# Editing a minibinder against an AprI/Inh family metalloprotease inhibitor

The target, an AprI/Inh family metalloprotease inhibitor from Microvirga (possibly one domain of the protein): MISKDDPGPPAPSAGPAHESPPGVFTAPKRASSFAGSWRATDSKGVSCTIHLSSVSSLDLYKASISKCASESLRNVNTWSFSPDRIVLFSRGSEIAQLSGTEASLRGTLGTSGLALTMTR

The starting design, a minibinder of 94 residues: SKKKELMKIIEEFKEKMKEFLKKWLKENKDKLSKEEMKEIKDDFEFFFDVQLYYAKKSGAVEKMIESLKKFRKENPIMPPELVKEFLKKLEKVR

Modelled complex:
């Protein structure tokens, strides 16, 4: 595995064409890479803990919510993974789409478009 | 629409299955812990969430049937008559 030599300076997003860079060889991202506990913050600054489980049926995974005052997020109970995107659901209905890294996800709530972040 | 029809079929199946499961759990409560009963209920709820998820996807009926086949292997208590009715309705939408 080829890794970057020096993480000291903040890595720019590698310019606008980031998808096929020579010189970086990483394993493909998988749903399991995003599993675990996350702190989710909605547009009001209110936080929930979201647990993304690896328990699945085909490509839909279980999720659970705890310590949540957000009305936007409290009913999230499943999630899915696709290339570069996490989708949160309640009973098959999309609640949010997020993208980013295995430590920091940003995105929007449903059709309203309100901001949502997930960190850990 | 096909999506709306599939969702209606799923909700009808879910309601009948909830009725069956309520009766089955009552009849078997002395054989199961409270945690085991909750786990069974949660597994059925997840199954229906998966069905609703796939109803919105291309190839919906095939994915719904595949998910059902896997769930039936893990949950043999599912009444065959309810599954047959569900599959029959899915075939009409296919």
């Amino acid at each position: 595995m080829i890794s970057k030599d020096d993480p000291g300076p903040p890595a720019p997003s590698a310019g606008p064409a980031h998808e096929s860079p020579p010189g970086v060889f990483t394993a493909p991202k998988r749903a399991s890479s995003f599993a675990g506990s996350w702190r989710a913050t909605d547009s009001k600054g209110v936080s929930c803990t979201i647990h993304l489980s690896s328990v699945s049926s085909l490509d839909l995974y279980k999720a659970s919510i705890s310590k949540c005052a957000s009305e936007s997020l409290r009913n999230v109970n499943t999630w899915s993974f696709s290339p570069d995107r996490i989708v949160l659901f309640s009973r098959g209905s999309e609640i949010a789409q997020l993208s980013g890294t295995e430590a920091s996800l940003r995105g929007t709530l449903g059709t309203s478009g309100l901001a949502l972040t997930m960190t850990r | 629409s096909k999506k709306k029809e599939l969702m209606k079929i799923i909700e009808e199946f879910k309601e009948k299955m909830k009725e069956f499961l309520k009766k089955w759990l009552k009849e078997n409560k002395d054989k199961l812990s409270k945690e085991e009963m909750k786990e069974i209920k949660d597994d059925f709820e997840f199954f229906f969430d998966v069905q609703l998820y796939y109803a919105k996807k291309s190839g919906a009926v095939e994915k719904m049937i595949e998910s059902l086949k896997k769930f039936r292997k893990e949950n043999p208590i599912m009444p065959p008559e309810l599954v047959k009715e569900f599959l029959k309705k899915l075939e009409k939408v296919r």

The site on the target includes a loop running from Val55 to Leu60, neighbouring strand residues such as Lys62, Asn77, Thr78 and Phe89, and another loop carrying Arg91 and Gly92. The binder meets it mainly with helix 2, joined by parts of helices 1 and 3. Every edit below is made in the binder.

All structures and binding outcomes here come from computation, and none has been measured.

## Leu52Asp and Ser67Met

In the starting design, Leu52 on helix 2 rests against the target's Arg91, and Ser67 on helix 3 hydrogen-bonds to the target's Ser57. Changing them to aspartate and methionine leaves an equally good binder in the prediction, so the starting design stays.

Asp52 forms a salt bridge with Arg91, while Met67 only grazes Ser57. Elsewhere, the binder's Glu11 also pairs with Arg91, and its Asp43 loses a salt bridge to the target's Lys62. The gains and losses may cancel.

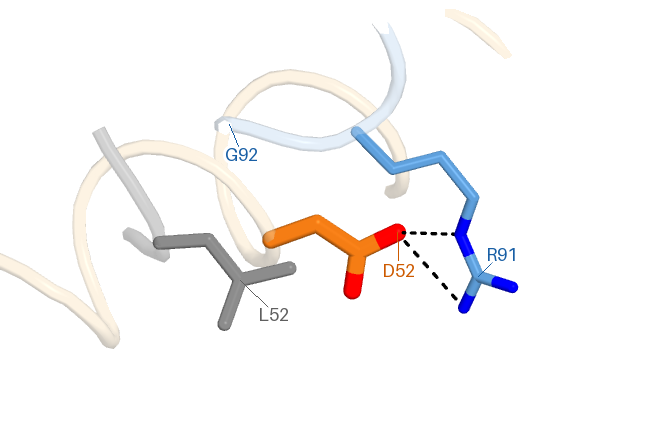
Leu52Asp beside target Arg91 and Gly92, with the old side chain in gray, the new one in orange and the target's residues in blue. Each close-up shows one of several predicted models, with close polar atoms joined by dashes; a bond that most other predictions lack is treated as absent in the text.

## Ser67Met

This mutant changes only Ser67, the hydrogen-bond partner of the target's Ser57. The predicted result is a worse binder.

Methionine lies against Ser57 but has no hydroxyl to keep the bond, and the binder's Val50 loses its contact with that serine. Since the previous mutant carried the same edit and broke even, Asp52 probably compensated there, perhaps through its salt bridge.

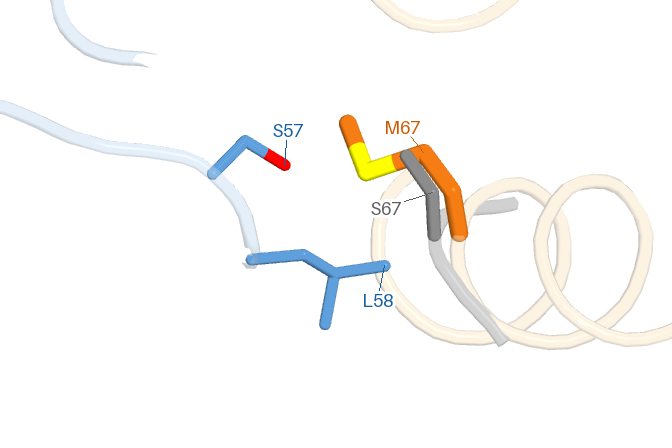
Ser67Met beside target Ser57 and Leu58.

## Glu45Met and Val50Pro

Both edits fall in helix 2, where Glu45 hardly reaches the target's Arg91 and Val50 sits against its Ser57 and Leu60. It seems from the model that this mutant binds far less strongly than the best design so far.

No reliable bound arrangement emerges. Proline lacks the backbone NH that a helix needs, so it may distort the main binding helix, although the two edits are not tested apart.

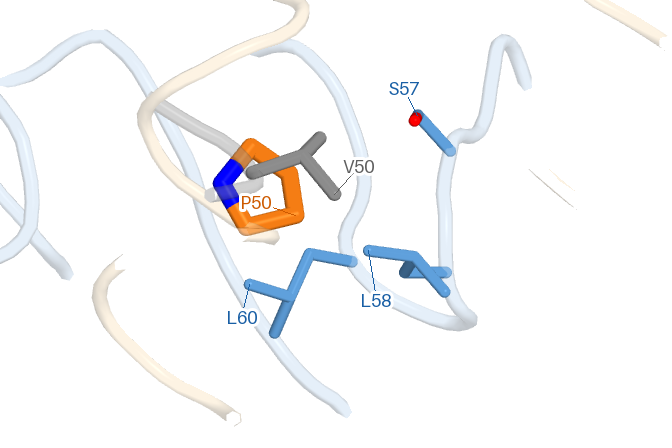
Val50Pro beside target Ser57, Leu58 and Leu60.

## Lys56Asp

Lys56, on helix 2, donates a hydrogen bond to the backbone of the target's Gly92. Per the model, binding after Lys56Asp moves neither up nor down, and the edit is not kept.

The shorter, oppositely charged aspartate finds no lasting partner, and the bond from binder Ser67 to target Ser57 also disappears. The contacts do not explain why these losses are tolerated, but the lysine appears dispensable in this design.

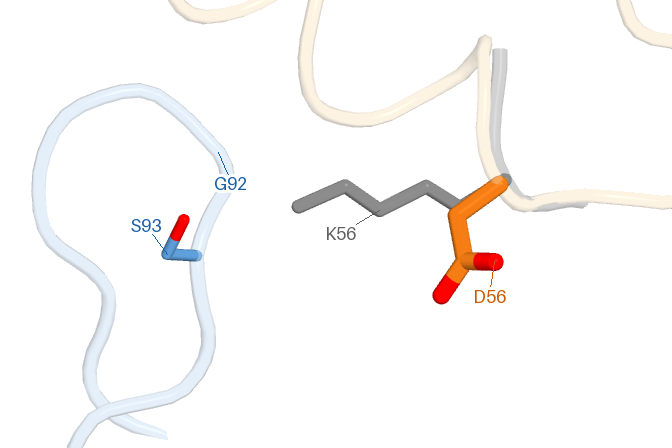
Lys56Asp beside target Gly92 and Ser93.

## Phe46Leu and Leu52Arg

Phe46, on helix 2, lies against the target's Ser56, Ser57, Leu60, Tyr61, Lys62 and Thr78, while Leu52 touches its Arg91. Substituting leucine and arginine leaves a binder predicted to be weaker.

Leu46 no longer reaches Leu60, Tyr61 or Thr78, and Arg52 puts a positive charge next to Arg91. Either the reduced packing or the repulsion could be responsible.

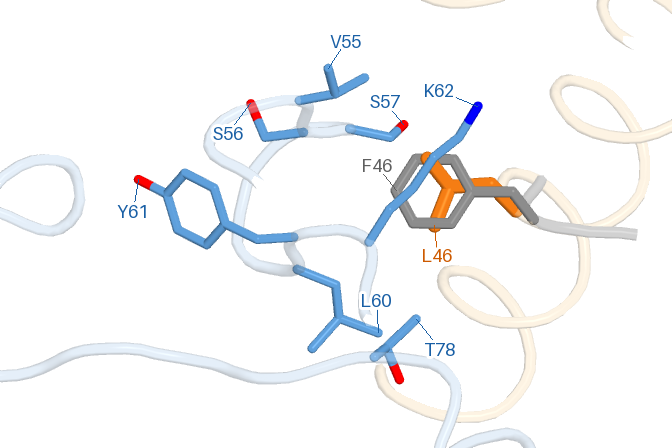
Phe46Leu among target Ser56, Ser57, Leu60, Tyr61, Lys62 and Thr78.

## Phe46Tyr and Lys70Gln

Here Phe46, with its broad patch of contacts, gains a hydroxyl, and Lys70 on helix 3, which just brushes the target's Leu58, becomes glutamine. The prediction is a better binder, and this mutant becomes the best design so far.

Tyr46 still covers the target's Tyr61, Lys62 and Thr78, and it hydrogen-bonds to the backbone of Ser57 and Leu60. Gln70 bonds to the backbone of the target's Ser56. Loops often leave backbone groups available to polar side chains, so either edit could be helping.

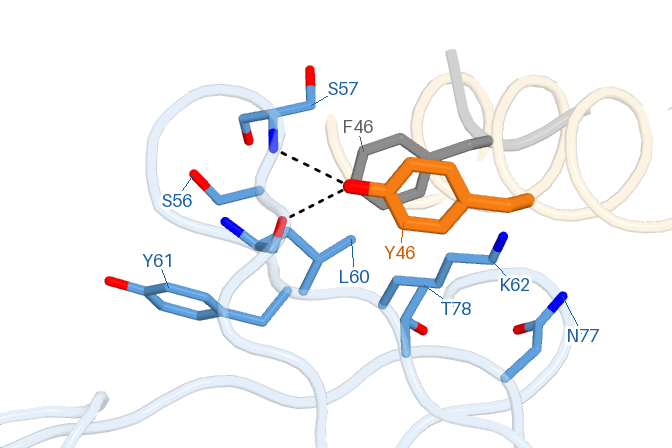
Phe46Tyr among target Ser57, Leu60, Tyr61, Lys62 and Thr78.

## Tyr53Trp

Tyr53, on helix 2, now rests on the target's Leu60 and Phe89. With tryptophan there, the modelled mutant seems to bind less strongly than the best design so far.

The larger ring also reaches the target's Asp59 and Ser80, but the binder shifts on the site. Its Tyr46 and Asp49 lose their bonds to the backbone of target Ser57 and Arg91, respectively. Accommodating the ring may cost more than the added contact returns.

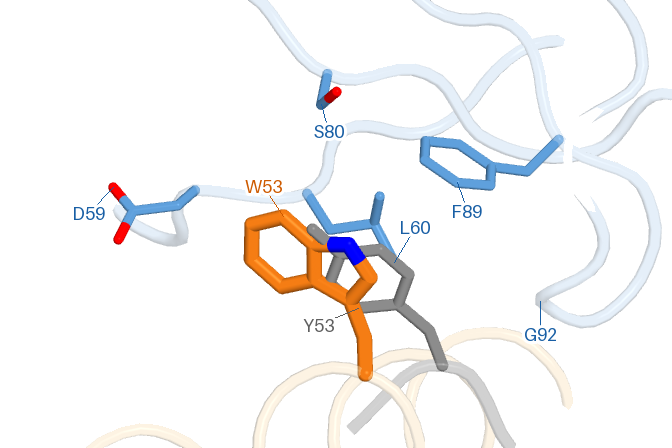
Tyr53Trp beside target Asp59, Leu60, Ser80 and Phe89.

## Lys14Gln and Tyr46Phe

Lys14, on helix 1, holds a positive charge near the target's Arg91, and Tyr46 bonds to the backbone of its Ser57 and Leu60. This mutant makes the first a glutamine and returns the second to phenylalanine. Predicted binding moves upward, so both edits are carried forward along with Gln70.

Gln14 hydrogen-bonds to Arg91, and the binder's Asp49 forms a salt bridge with it. Phe46 recovers its original packing. Relief of charge repulsion is a plausible cause, though neither edit is isolated. The hydroxyl at position 46 is evidently not essential.

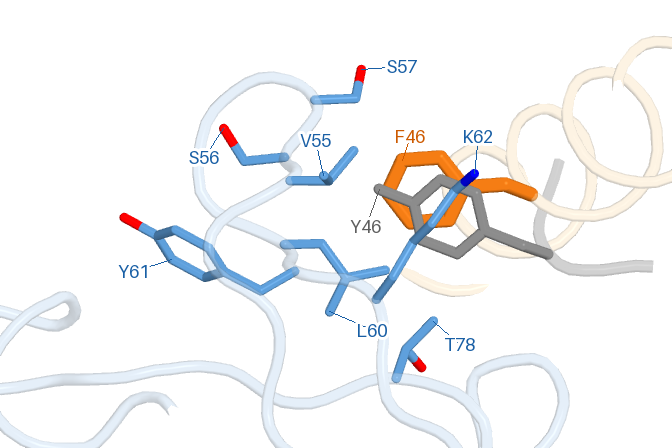
Tyr46Phe among target Ser56, Ser57, Leu60, Tyr61, Lys62 and Thr78.

## Leu52Met and Gln70Pro

Leu52 lies against the target's Arg91, while Gln70 now only skims its Ser57 and Leu58. Methionine and proline at these positions leave a far weaker binder in the prediction.

The model cannot place this mutant on the target with confidence. Proline may disrupt helix 3, which would matter even where the side chain touches little, but a cost from Met52 cannot be excluded.

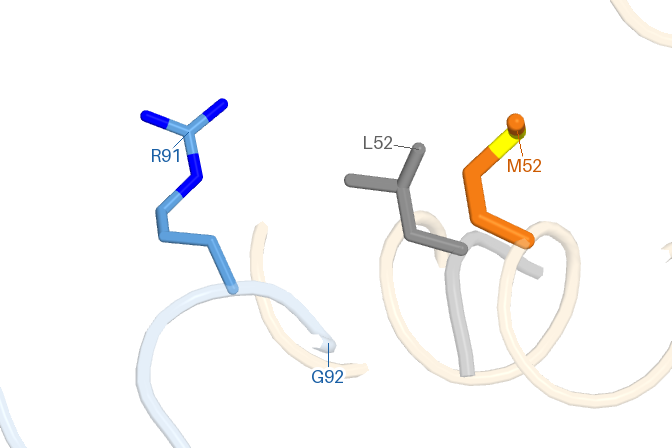
Leu52Met beside target Arg91 and Gly92.

## Phe46Trp

Phe46 again spans the patch from the target's Ser56 to its Thr78, and this mutant enlarges the ring to tryptophan. The computed result is a better binder, which becomes the best design so far.

Trp46 gives up the target's Leu60 but extends to Val55 and Asn77, and it hydrogen-bonds to the Asn77 backbone and to Thr78. An indole combines a broad face with an NH donor, which probably suits this partly polar patch. The gain comes even though the binder's Gln14 and Asp49 lose their hydrogen bond and salt bridge to Arg91.

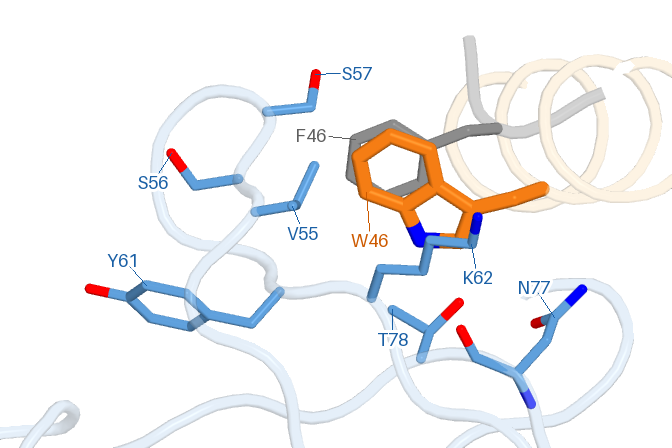
Phe46Trp among target Val55, Tyr61, Lys62, Asn77 and Thr78.

## Asp43Asn and Glu45Tyr

On helix 2, Asp43 forms a salt bridge with the target's Lys62, and Glu45 makes only glancing contact with its Asn77. It seems that the mutant with asparagine and tyrosine binds far less strongly in the model than the best design so far.

Asn43 keeps a hydrogen bond to Lys62 but loses the charge pairing, and Tyr45 makes no consistent contact. Both edits remove a negative charge, which may be costly at a site carrying Lys62 and Arg91.

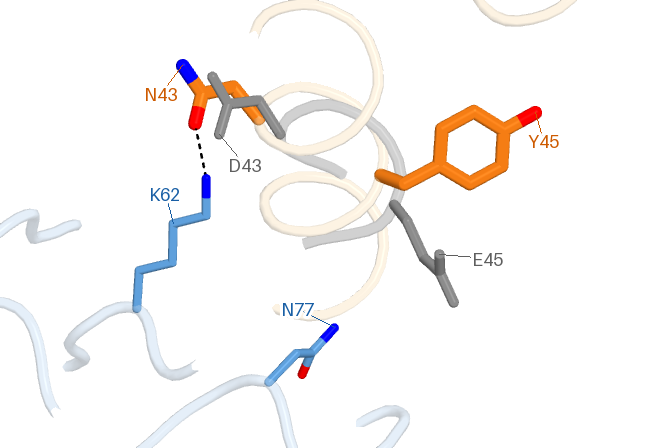
Asp43Asn and Glu45Tyr beside target Lys62 and Asn77.

## Tyr53Arg and Tyr54Phe

Tyr53 covers the target's Leu60, Phe89 and Gly92. Its neighbour Tyr54 rests on the target's Leu58 and Leu60, and hydrogen-bonds to Asp59 and to the backbone of Ser57 and Asp59. Per the model, binding after Tyr53Arg and Tyr54Phe moves sharply downward.

Phe54 still lies against the loop but makes none of those hydrogen bonds. Arg53 loses Gly92 and brings a charge to the nonpolar Leu60 and Phe89. Both changes could contribute.

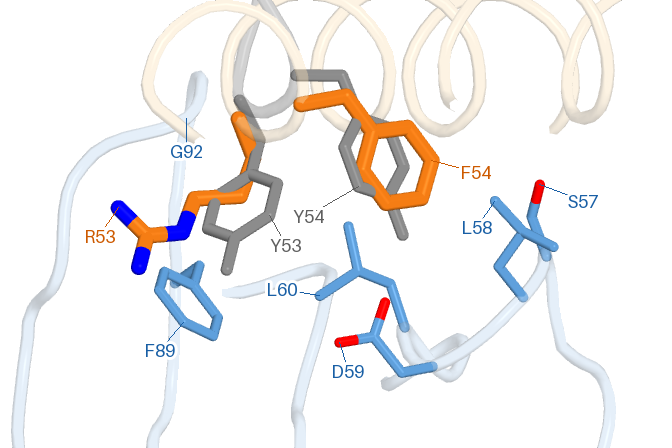
Tyr53Arg and Tyr54Phe beside target Ser57, Leu58, Asp59, Leu60, Phe89 and Gly92.

## Leu52Phe

In the best design so far, Leu52 only grazes the target's Arg91 and Gly92. Leu52Phe leaves a binder predicted to be far weaker.

Phenylalanine touches the same residues just as lightly, and the binder's Trp46 loses contact with the target's Val55. These small changes do not account for so large a drop.

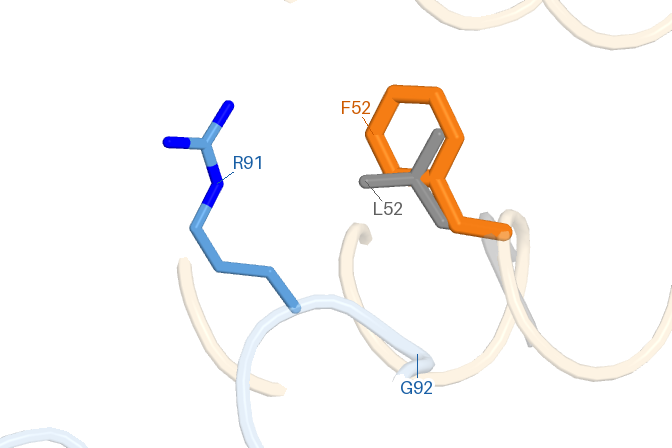
Leu52Phe beside target Arg91 and Gly92.

## Asp43Gln and Ser67Leu

Asp43 pairs with the target's Lys62, and Ser67 bonds to its Ser57. With glutamine and leucine in their places, the prediction is a much worse binder.

Gln43 has no stable partner. Leu67 leans on the target's Leu58 without a hydrogen bond, and the binder's Gln70 loses its bond to the Leu58 backbone. As with Ser67Met, nonpolar contact may be a poor substitute for the serine's bond, though the missing salt bridge could matter as much.

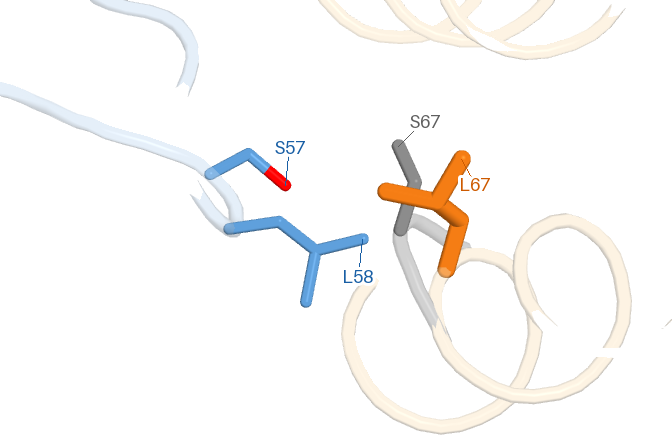
Ser67Leu beside target Ser57 and Leu58.

## Asp43Asn

This mutant changes only Asp43, the partner of the target's Lys62, to a neutral residue of nearly the same shape. It seems, by the prediction, to bind less strongly than the best design so far.

Asn43 hydrogen-bonds to Lys62, so the charge itself probably matters. The drop is smaller than when Glu45Tyr accompanied this edit, suggesting that the tyrosine carried a cost of its own.

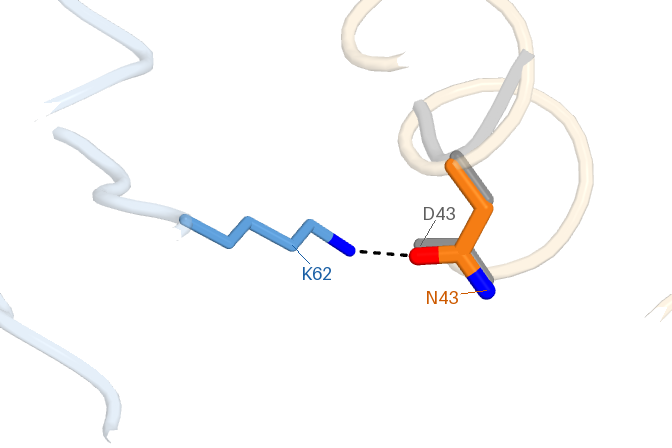
Asp43Asn beside target Lys62.

## Trp46Gln and Tyr54Arg

Trp46 covers the patch around the target's Tyr61 and Thr78, and Tyr54 bonds to the loop at its Ser57 and Asp59. After they become glutamine and arginine, computed binding moves far downward.

No dependable complex is predicted. Both new side chains can make hydrogen bonds, but their flexible chains probably cannot replace the packing of the rings. Their separate effects are unknown.

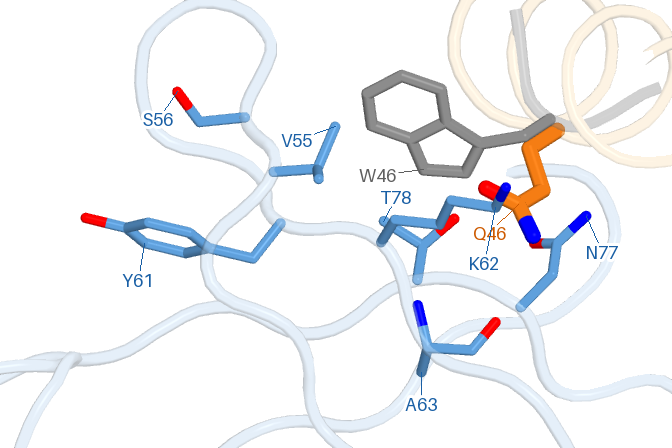
Trp46Gln, laid onto the earlier design's pose, beside target Val55, Tyr61, Lys62, Asn77 and Thr78.

## Tyr53Phe

Tyr53 sits on the target's Leu60, Phe89 and Gly92, and this edit removes only its hydroxyl. Tyr53Phe leaves a far weaker binder in the model.

Phe53 touches the same residues, so the contacts do not explain the loss. The hydroxyl appears to matter, but although Tyr53 bonds to the target's Asp59 in the starting design, that bond is absent from the best design so far.

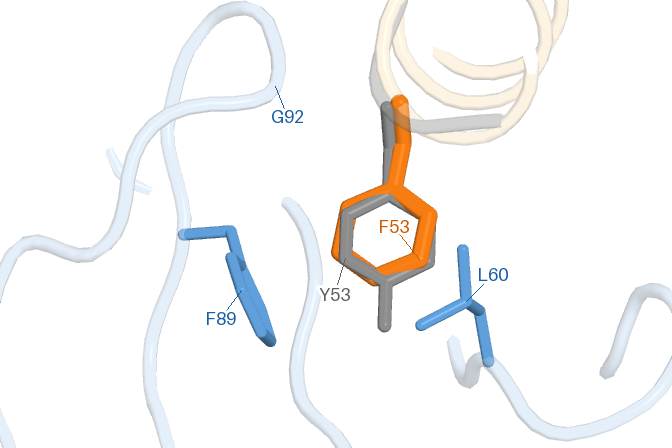
Tyr53Phe beside target Leu60, Phe89 and Gly92.

## What this target wants from a binder

The best design overall carries Lys14Gln, Phe46Trp and Lys70Gln. It is predicted to bind far better than the starting design, with a confidently modelled interface.

Its sequence: SKKKELMKIIEEFQEKMKEFLKKWLKENKDKLSKEEMKEIKDDFEWFFDVQLYYAKKSGAVEKMIESLKQFRKENPIMPPELVKEFLKKLEKVR

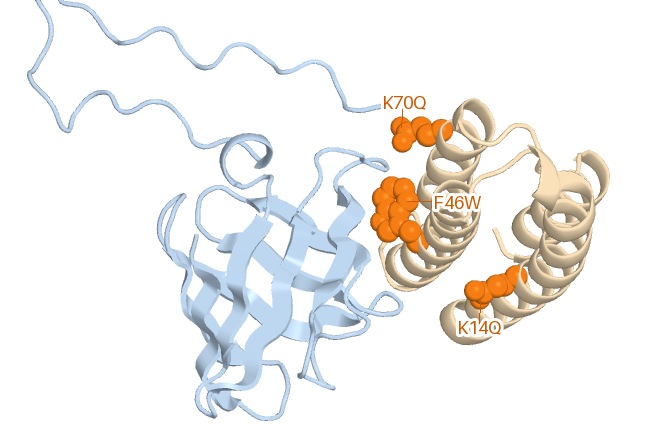
The final complex, with the target in pale blue, the binder in pale orange and the side chains that differ from the start as orange spheres.

The predictions favor an interface carried by aromatic residues on binder helix 2. Position 46 does best with tryptophan, which packs broadly and bonds to the target's Asn77 and Thr78. Position 53 prefers tyrosine, over both tryptophan and phenylalanine, against the target's Leu60 and Phe89. Tyrosine at 54 bonds to the target's Ser57 and Asp59, although it is never edited alone.

Around these rings, the predictions favor aspartate at binder position 43, opposite the target's Lys62, and serine at 67, bonded to its Ser57. Neutral glutamines at binder positions 14 and 70 belong to improved designs, but each arrives alongside another edit.

The modelled results argue against neutralizing the binder's Asp43, placing long nonpolar side chains at 67 or putting phenylalanine at 52. More tentatively, because the evidence comes from paired edits, they discourage proline within the helices and positive charge near the target's Arg91.